User: The target is an outer membrane beta-barrel protein from Chitinophaga terrae: MKNTTVVKFTLLLSMLTPASQLLAQQSNANVNTIRVTGYAGIMHPIVTFGNDGAKFNFNGAYTGGLVTGINLWKSQRVGFSFETVGIITTGNGTSKMSKLLLHPGLLIGLGNGFTLANRAALETSGRYGVTAVLNKVIVKKKDHSYFIALPIPARFGNNLPSTVGVGFQFGLSF

My starting design is a 63-residue minibinder: DDEKVKENENGLIITRTMYDKDGDKYYLELEALSPAPMSKKKLKRLKKDLRIMAKAFEKFLQI

Predicted starting complex, target first:
Amino acid sequence: MKNTTVVKFTLLLSMLTPASQLLAQQSNANVNTIRVTGYAGIMHPIVTFGNDGAKFNFNGAYTGGLVTGINLWKSQRVGFSFETVGIITTGNGTSKMSKLLLHPGLLIGLGNGFTLANRAALETSGRYGVTAVLNKVIVKKKDHSYFIALPIPARFGNNLPSTVGVGFQFGLSF
Amino acid sequence: DDEKVKENENGLIITRTMYDKDGDKYYLELEALSPAPMSKKKLKRLKKDLRIMAKAFEKFLQI
């Protein structure tokens, strides 16, 4: 008999509150050969390069991301990830979720706690692109792990110049 | 027809049945919900983006 796997990925879209990202979550049933992990973290953009040179985060406003996702591993070497990032911009005494990023990707296990993720990027703003991510598990506990990551996003479209950026992520997987 | 779409002003659910290279069956459900009503333009964009995610997962299943 062939195996049947159910993958459910739910995201809650709210353009009105910064808490909406917390409701994005994964549920899964009947996984026999695929290992499923969930994770949550913070993405901290550092610098973005465009046609007008480099722009550092903290130049008049701060932008950050709340990351949630699931990883589905066929083996220690190959997996897939469904991820969302709630992008929050803070400035002038207010905080707003400025956009939501849909971030599916292919995972390549490199051993020794390293993972390379190759993600497609689909923003509610209308921007699109790709993101390469190098992820490292830095602390492994019984029921969870802590990780850091280096995302390299490339973004295009929405009548804005093309950009390449560098960020930093840290989070918890379980 | 391996795709079903449920849609209203508060979001959509896309369900797809797909198979990996070994013939194992997968039900993928992508659900996007908003507490506030969305414009038809936003719903159309969201549907397109969820379909791209589903197709990416389908390609992964062939690896």

How does it sit on the target?

Expert: All structures and outcomes here are computed predictions, untested by experiment. The binder's third strand pairs through backbone hydrogen bonds with the target from Asn3 to Leu13. Its helix lies across a hydrophobic target surface that includes Phe80, Phe82, Leu102 and Leu122. This design is our first template, the best so far, on which each mutant is built and against which it is judged.

User: In the binder's strand, Leu28 touches target Val7 and Phe82, and Glu29 forms a salt bridge with target Lys8. I'm thinking about L28Y with E29R. Worth it?

Expert: Probably not; binding is predicted to fall sharply, and no reliable bound arrangement emerges. Arginine may repel Lys8, and tyrosine may crowd the hydrophobic face.

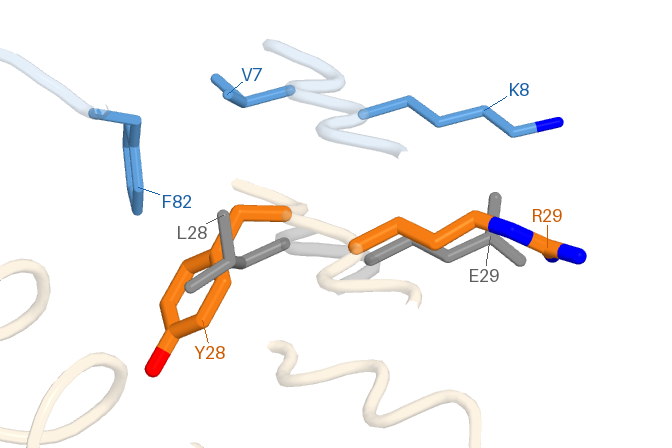
L28Y and E29R are overlaid on the template's pose, with old side chains gray, new ones orange, and target Val7, Lys8 and Phe82 blue. In every panel, a dashed line is a polar contact in that particular model; the discussion ignores those that don't recur across predictions.

User: In the binder's helix, Lys42 has no steady contact and Asp49 rests on target Leu122. Does the K42M, D49Y mutant enhance binding?

Expert: Yes, it is predicted to, and it becomes the template. Met42 reaches target Thr124, while Tyr49 covers target Leu102, Leu122 and Glu123 and hydrogen-bonds to the Glu123 backbone. Binder Arg45 also gains a bond to the Thr124 backbone. An aromatic ring plausibly suits these leucines better than a carboxylate, though either change could carry the gain.

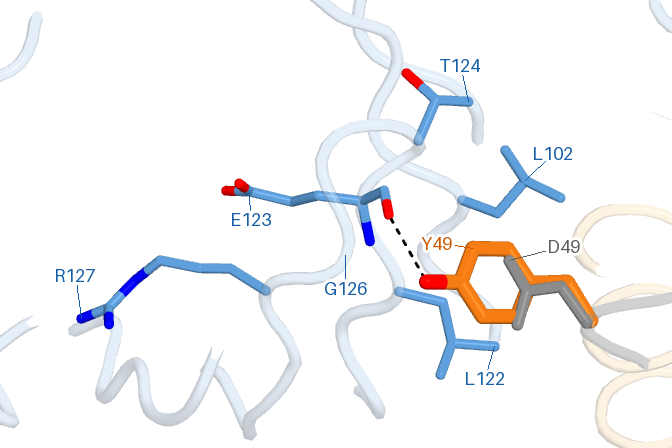
D49Y is shown beside target Leu102, Leu122 and Glu123.

User: Binder Tyr49 now holds that patch, and Ala56, further along the helix, touches target Phe80. What's the likely effect of Y49N with A56T?

Expert: Likely a loss in predicted binding. Asn49 keeps only target Leu122, while Thr56 still meets Phe80 and adds nothing. Losing the ring and its hydrogen bond may be the cost, but threonine also tends to suit helices poorly.

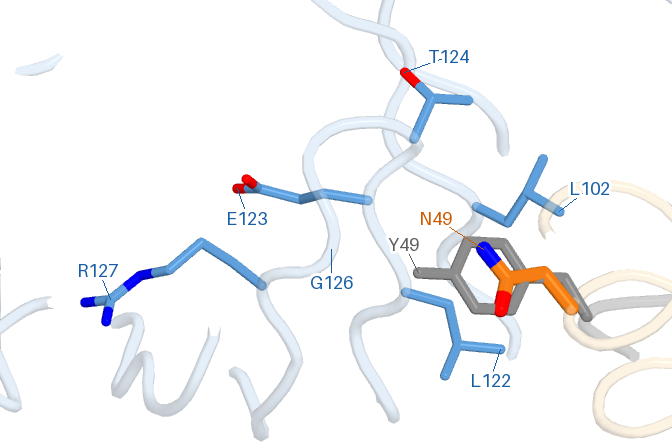
Y49N is shown with target Leu102, Leu122 and Glu123.

User: Binder Leu33 pairs with target Leu11 and Leu13 at the strand's end, and Arg45 in the helix contacts target Thr124 and Gly126. Is L33D with R45Y worth it?

Expert: Probably not; a large drop in binding is predicted, with no dependable placement of the binder. Aspartate is a poor strand former, and tyrosine may be unable to reproduce arginine's bond to the target loop.

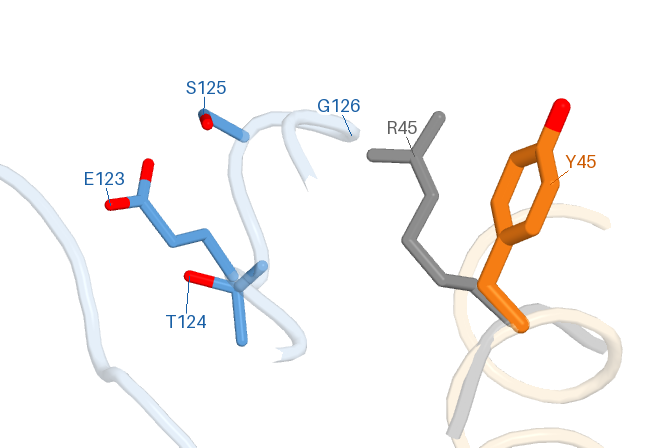
R45Y is overlaid on the template's pose near target Thr124 and Gly126.

User: In the binder's strand, Tyr26 touches target Thr5 and Ile34; in its helix, Ala56 touches only target Phe80. Does Y26W with A56I enhance binding?

Expert: Yes, better binding is predicted, and both changes join the template. Trp26 keeps the old contacts and adds target Val7. Ile56 extends from Phe80 to target Pro104, Gly105 and Leu106. Both larger side chains seem to fill unused hydrophobic space, although their contributions can't be separated.

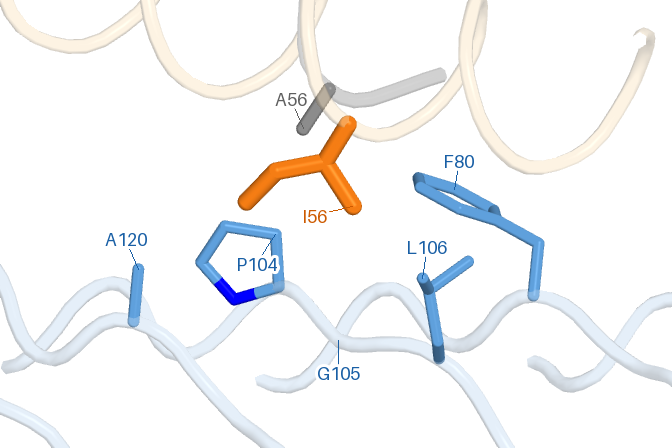
A56I is shown among target Phe80, Pro104, Gly105 and Leu106.

User: Binder Tyr27 lies in the paired strand against target Val6, and Tyr49 against target Leu122 and Glu123. What's the likely effect of Y27E with Y49A?

Expert: A large loss in binding is expected. Glu27 keeps the backbone pairing but trades Val6 for target Thr4. Ala49 touches target Leu102 and Leu122 without bonding to Glu123. Removing both rings probably leaves too little surface covered.

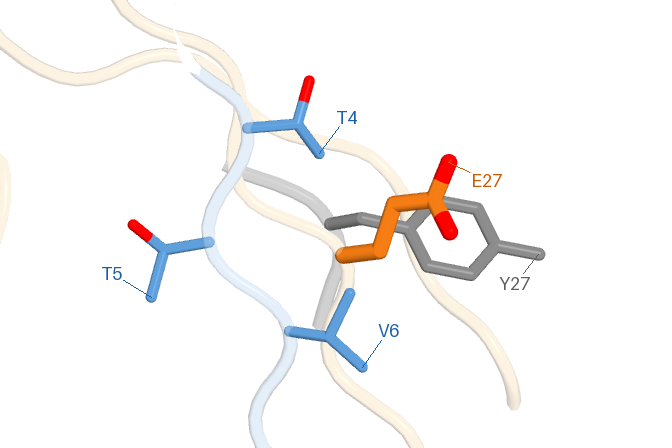
Y27E is shown opposite target Thr4, Thr5 and Val6.

User: Binder Lys25 pairs with target Asn3 and Thr5, and Leu30 leans on target Phe9. I'm considering K25E with L30A. Worth it?

Expert: Probably not; predicted binding falls steeply, and the complex becomes uncertain. Alanine is probably too short to reach Phe9. Lys25 binds through its backbone, so its contacts don't show what reversing the charge does.

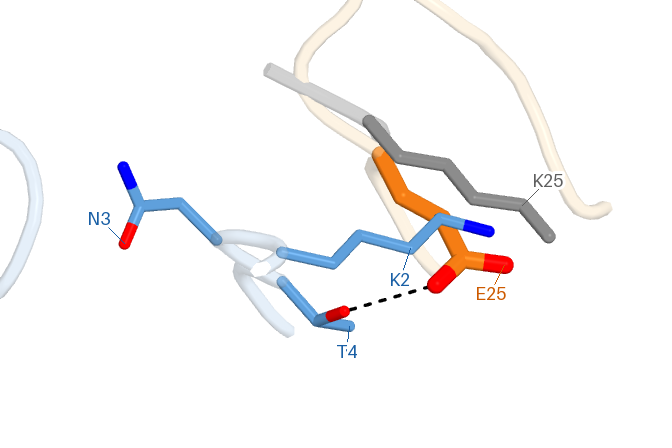
K25E is shown near target Lys2, Asn3 and Thr4.

User: In the same strand, binder Asp24 touches target Asn3, while Glu31 pairs with target Phe9 and Leu11 and bonds to Lys8 and Thr10. Does D24H with E31W enhance binding?

Expert: No, it greatly reduces predicted binding. His24 now meets target Ser20, and Trp31 meets target Leu12, without the glutamate's backbone pairing or polar bonds. This suggests the strand has slipped out of position.

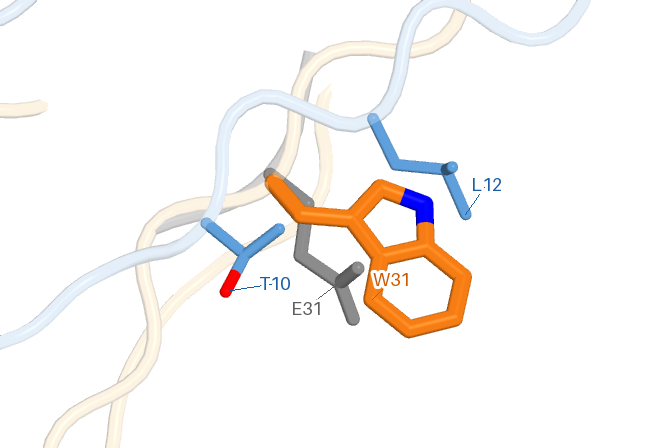
E31W is shown near target Thr10 and Leu12, with the template overlaid on the mutant's pose.

User: Leu46 in the binder's helix only grazes target Leu13, and the terminal Ile63 touches target Val78. What's the likely effect of L46I with I63A?

Expert: Likely a large loss in modelled binding. Ile46 still grazes Leu13, while Ala63 gives up Val78 and makes a backbone bond to target Lys74. Lost hydrophobic contact or a less stable helix may contribute, but these small shifts don't explain so large a fall.

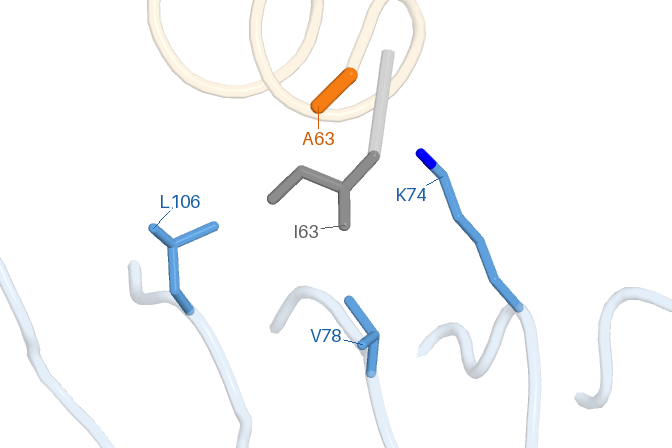
I63A is shown with target Lys74, Val78 and Leu106.

User: Ser34, in a binder loop, brushes target Leu13. Phe60, late in the helix, nestles among target Leu72, Lys74, Val78, Gly79 and Phe80. Is S34W with F60W worth it?

Expert: Probably not; binding is predicted to be far weaker. Trp34 settles against Leu13, but Trp60 loses Leu72 and Val78. The bigger ring may not fit where phenylalanine does, though tryptophan in the loop could carry its own cost.

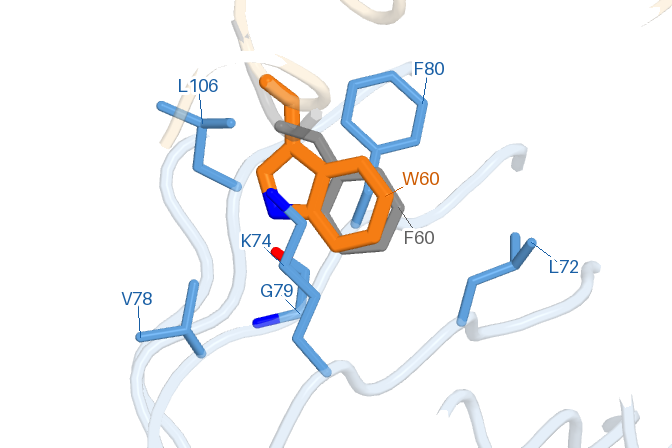
F60W is shown among target Leu72, Lys74, Val78 and Phe80.

User: With binder Asp24 on target Asn3, and Tyr49 on target Leu122 and Glu123, does D24L with Y49H enhance binding?

Expert: No, predicted binding is much reduced, and the binder has no trustworthy position. Histidine is shorter and more polar than tyrosine and may miss the Glu123 backbone, while leucine offers Asn3 no polar partner.

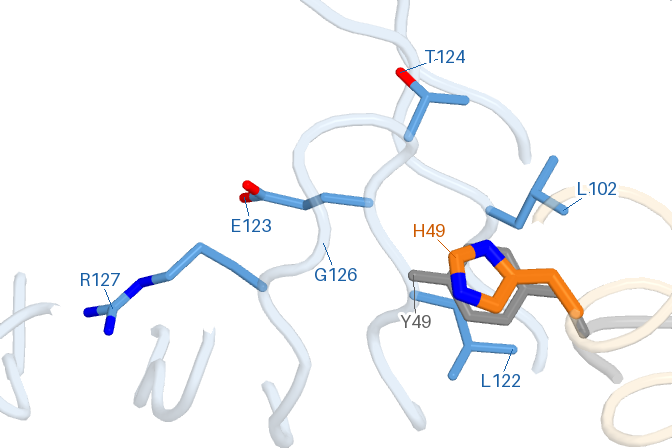
Y49H is shown beside target Leu102, Leu122 and Glu123.

User: Binder Leu30 contacts target Phe9, and Phe60 fills the site around target Val78 and Phe80. What's the likely effect of L30W with F60W?

Expert: A severe loss in binding is expected, with no clear docking arrangement. Both mutants carrying Trp60 fare badly, which fits a size limit there, but Trp30 could also crowd the space between strand and helix.

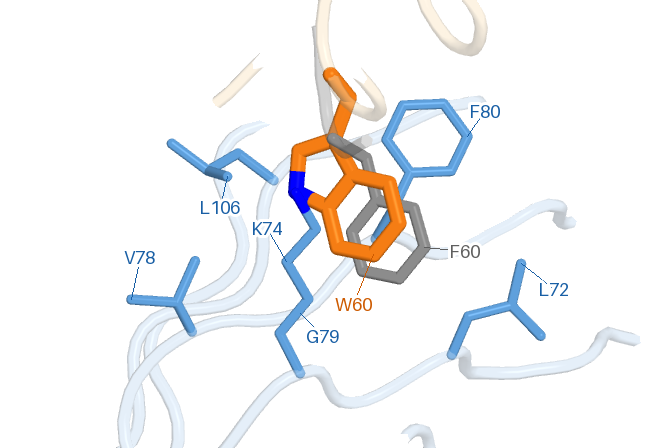
F60W is shown against target Val78, Gly79 and Phe80.

User: Binder Tyr49 bonds to target Glu123, and Ile56 spans target Phe80 and Pro104 through Leu106. Is Y49N with I56A worth it?

Expert: Probably not; binding is predicted to drop a long way. Asn49 retains only target Leu122, and Ala56 only Phe80. Shrinking both side chains presumably loosens the helix at two separate points.

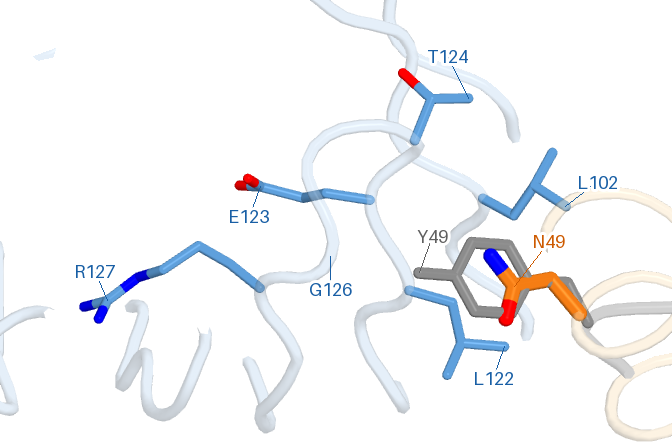
Y49N is shown near target Leu122, Glu123 and Thr124.

User: Binder Glu29 pairs with target Val7 and Phe9 and bridges to Lys8, while Phe60 sits by target Val78 and Phe80. Does E29P with F60V enhance binding?

Expert: No, it sharply reduces predicted binding, leaving no credible bound structure. Proline lacks both the amide hydrogen for strand pairing and the charge for Lys8, and valine probably underfills the phenylalanine's site.

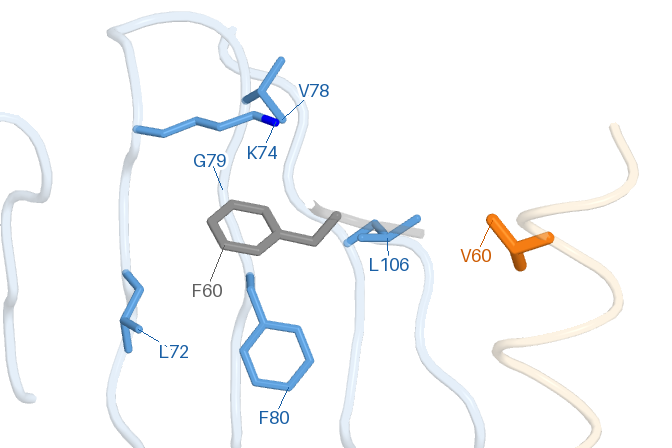
F60V is overlaid on the template's pose among target Leu72, Val78 and Phe80.

User: Binder Tyr27 covers target Val6, and Leu33 pairs with target Leu11 and Leu13. What's the likely effect of Y27S with L33F?

Expert: Likely a major loss in computed binding, with the binder's placement unresolved. Serine may uncover Val6 and weaken the strand. Leu33's backbone contacts say little about what phenylalanine does there.

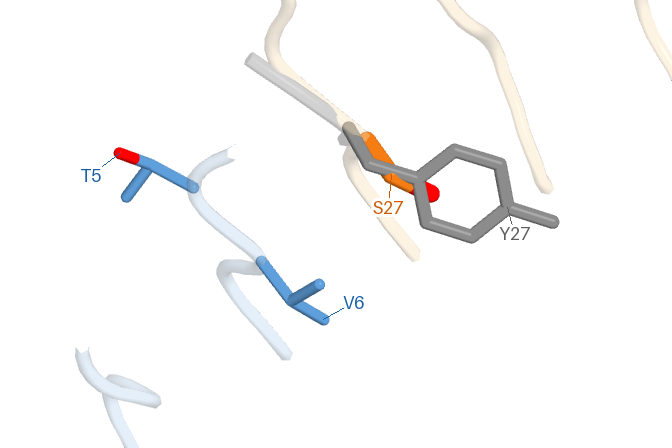
Y27S is shown opposite target Thr5 and Val6.

User: Binder Met42 touches target Thr124, and Ile63 touches target Val78. I'm thinking about M42S with I63S. Worth it?

Expert: Probably not; much weaker binding is predicted. Ser42 makes no lasting contact, and Ser63 exchanges Val78 for hydrogen bonds to target Lys74. Those bonds apparently can't make up for the packing lost at both ends of the helix.

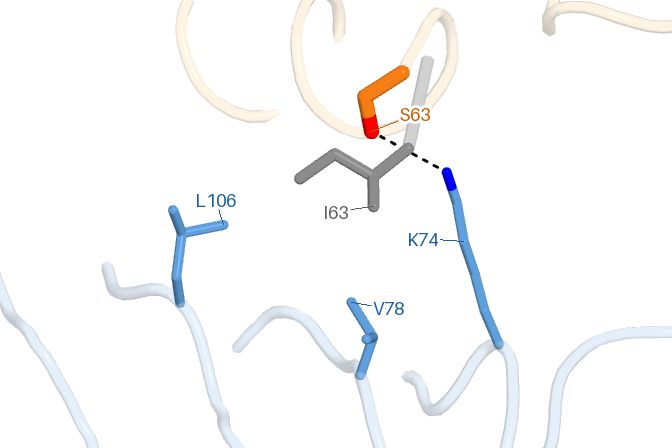
I63S is shown beside target Lys74, Val78 and Leu106.

User: Binder Glu31 forms a salt bridge with target Lys8, and Tyr49 bonds to target Glu123. Does E31R with Y49L enhance binding?

Expert: No, it is predicted to reduce binding greatly. Arg31 keeps the strand pairing but puts a positive charge beside Lys8. Leu49 touches target Leu102, Leu122 and Thr124, yet loses the bond to Glu123. Repulsion and the missing bond may both matter.

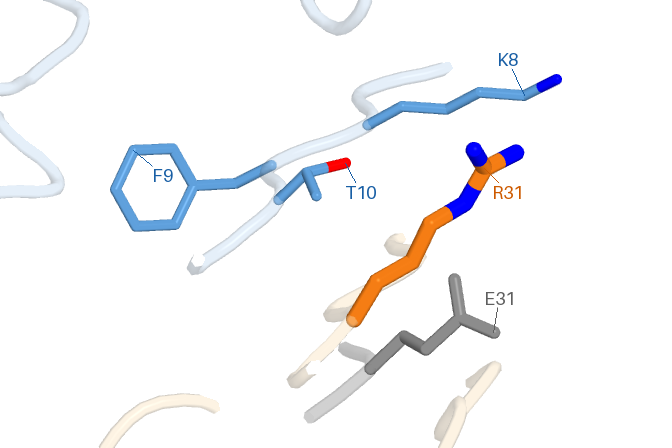
E31R is shown with target Lys8, Phe9 and Thr10.

User: Binder Trp26 lies on target Thr5, Val7 and Ile34, while Leu46 just reaches target Leu13. What's the likely effect of W26F with L46F?

Expert: A large loss in binding is expected, and the complex is too uncertain to read contacts from. Phe26 may cover less than tryptophan does, and Phe46 might disturb the binder's own packing.

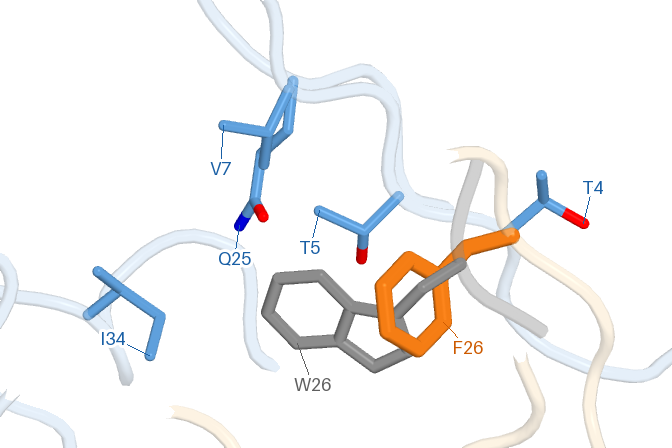
W26F is overlaid on the template's pose near target Thr5, Val7 and Ile34.

User: Binder Glu31 bonds to target Lys8 and Thr10, and Ile52 in the helix touches target Leu122. Is E31I with I52L worth it?

Expert: Probably not; predicted binding falls heavily, with no convincing fit. Isoleucine can't make glutamate's salt bridge or side-chain hydrogen bond. That seems the likelier cause, though the altered shape at 52 can't be excluded.

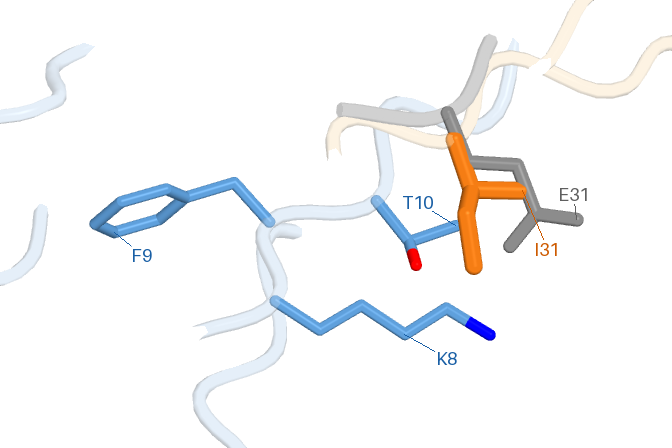
E31I is overlaid on the template's pose beside target Lys8, Phe9 and Thr10.

User: Which design comes out best overall?

Expert: The template carrying Y26W, K42M, D49Y and A56I: DDEKVKENENGLIITRTMYDKDGDKWYLELEALSPAPMSKKMLKRLKKYLRIMAKIFEKFLQI

It is predicted to bind far better than the starting design, and its interface is modelled with confidence.

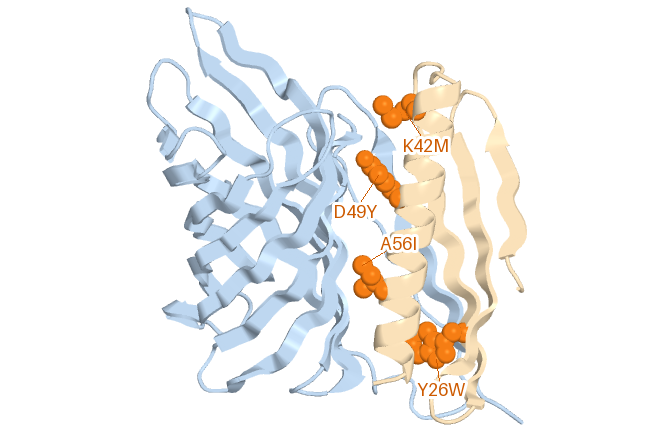
The whole final complex has the target in pale blue and the binder in pale orange, with changed side chains as orange spheres.

User: So what does this target want from a binder?

Expert: The predictions favor a paired strand backed by a well-packed helix. Every mutant carries two changes, so preferences at single positions are inferences.

Along the binder's strand, they favor intact backbone pairing at 25, 27, 29, 31 and 33, with glutamates at 29 and 31 facing target Lys8. Trp26, Tyr27, Leu28 and Leu30 supply hydrophobic cover for target Val6, Val7 and Phe9.

Along the helix, they favor the long side chains of Met42 and Arg45 near target Thr124, and a tyrosine at 49 that both covers target Leu122 and bonds to the Glu123 backbone. Hydrophobic Met53, Ile56, Phe57 and Phe60 gather around target Phe80, and Ile63 reaches target Val78.

They disfavor positive charge near target Lys8, poor strand formers such as proline or aspartate in the paired stretch, and small side chains in place of the hydrophobic contacts. Extra bulk appears useful only where there is room, as at binder positions 26, 49 and 56. At 60, mutants with either a larger or a smaller side chain than phenylalanine are predicted to bind far worse.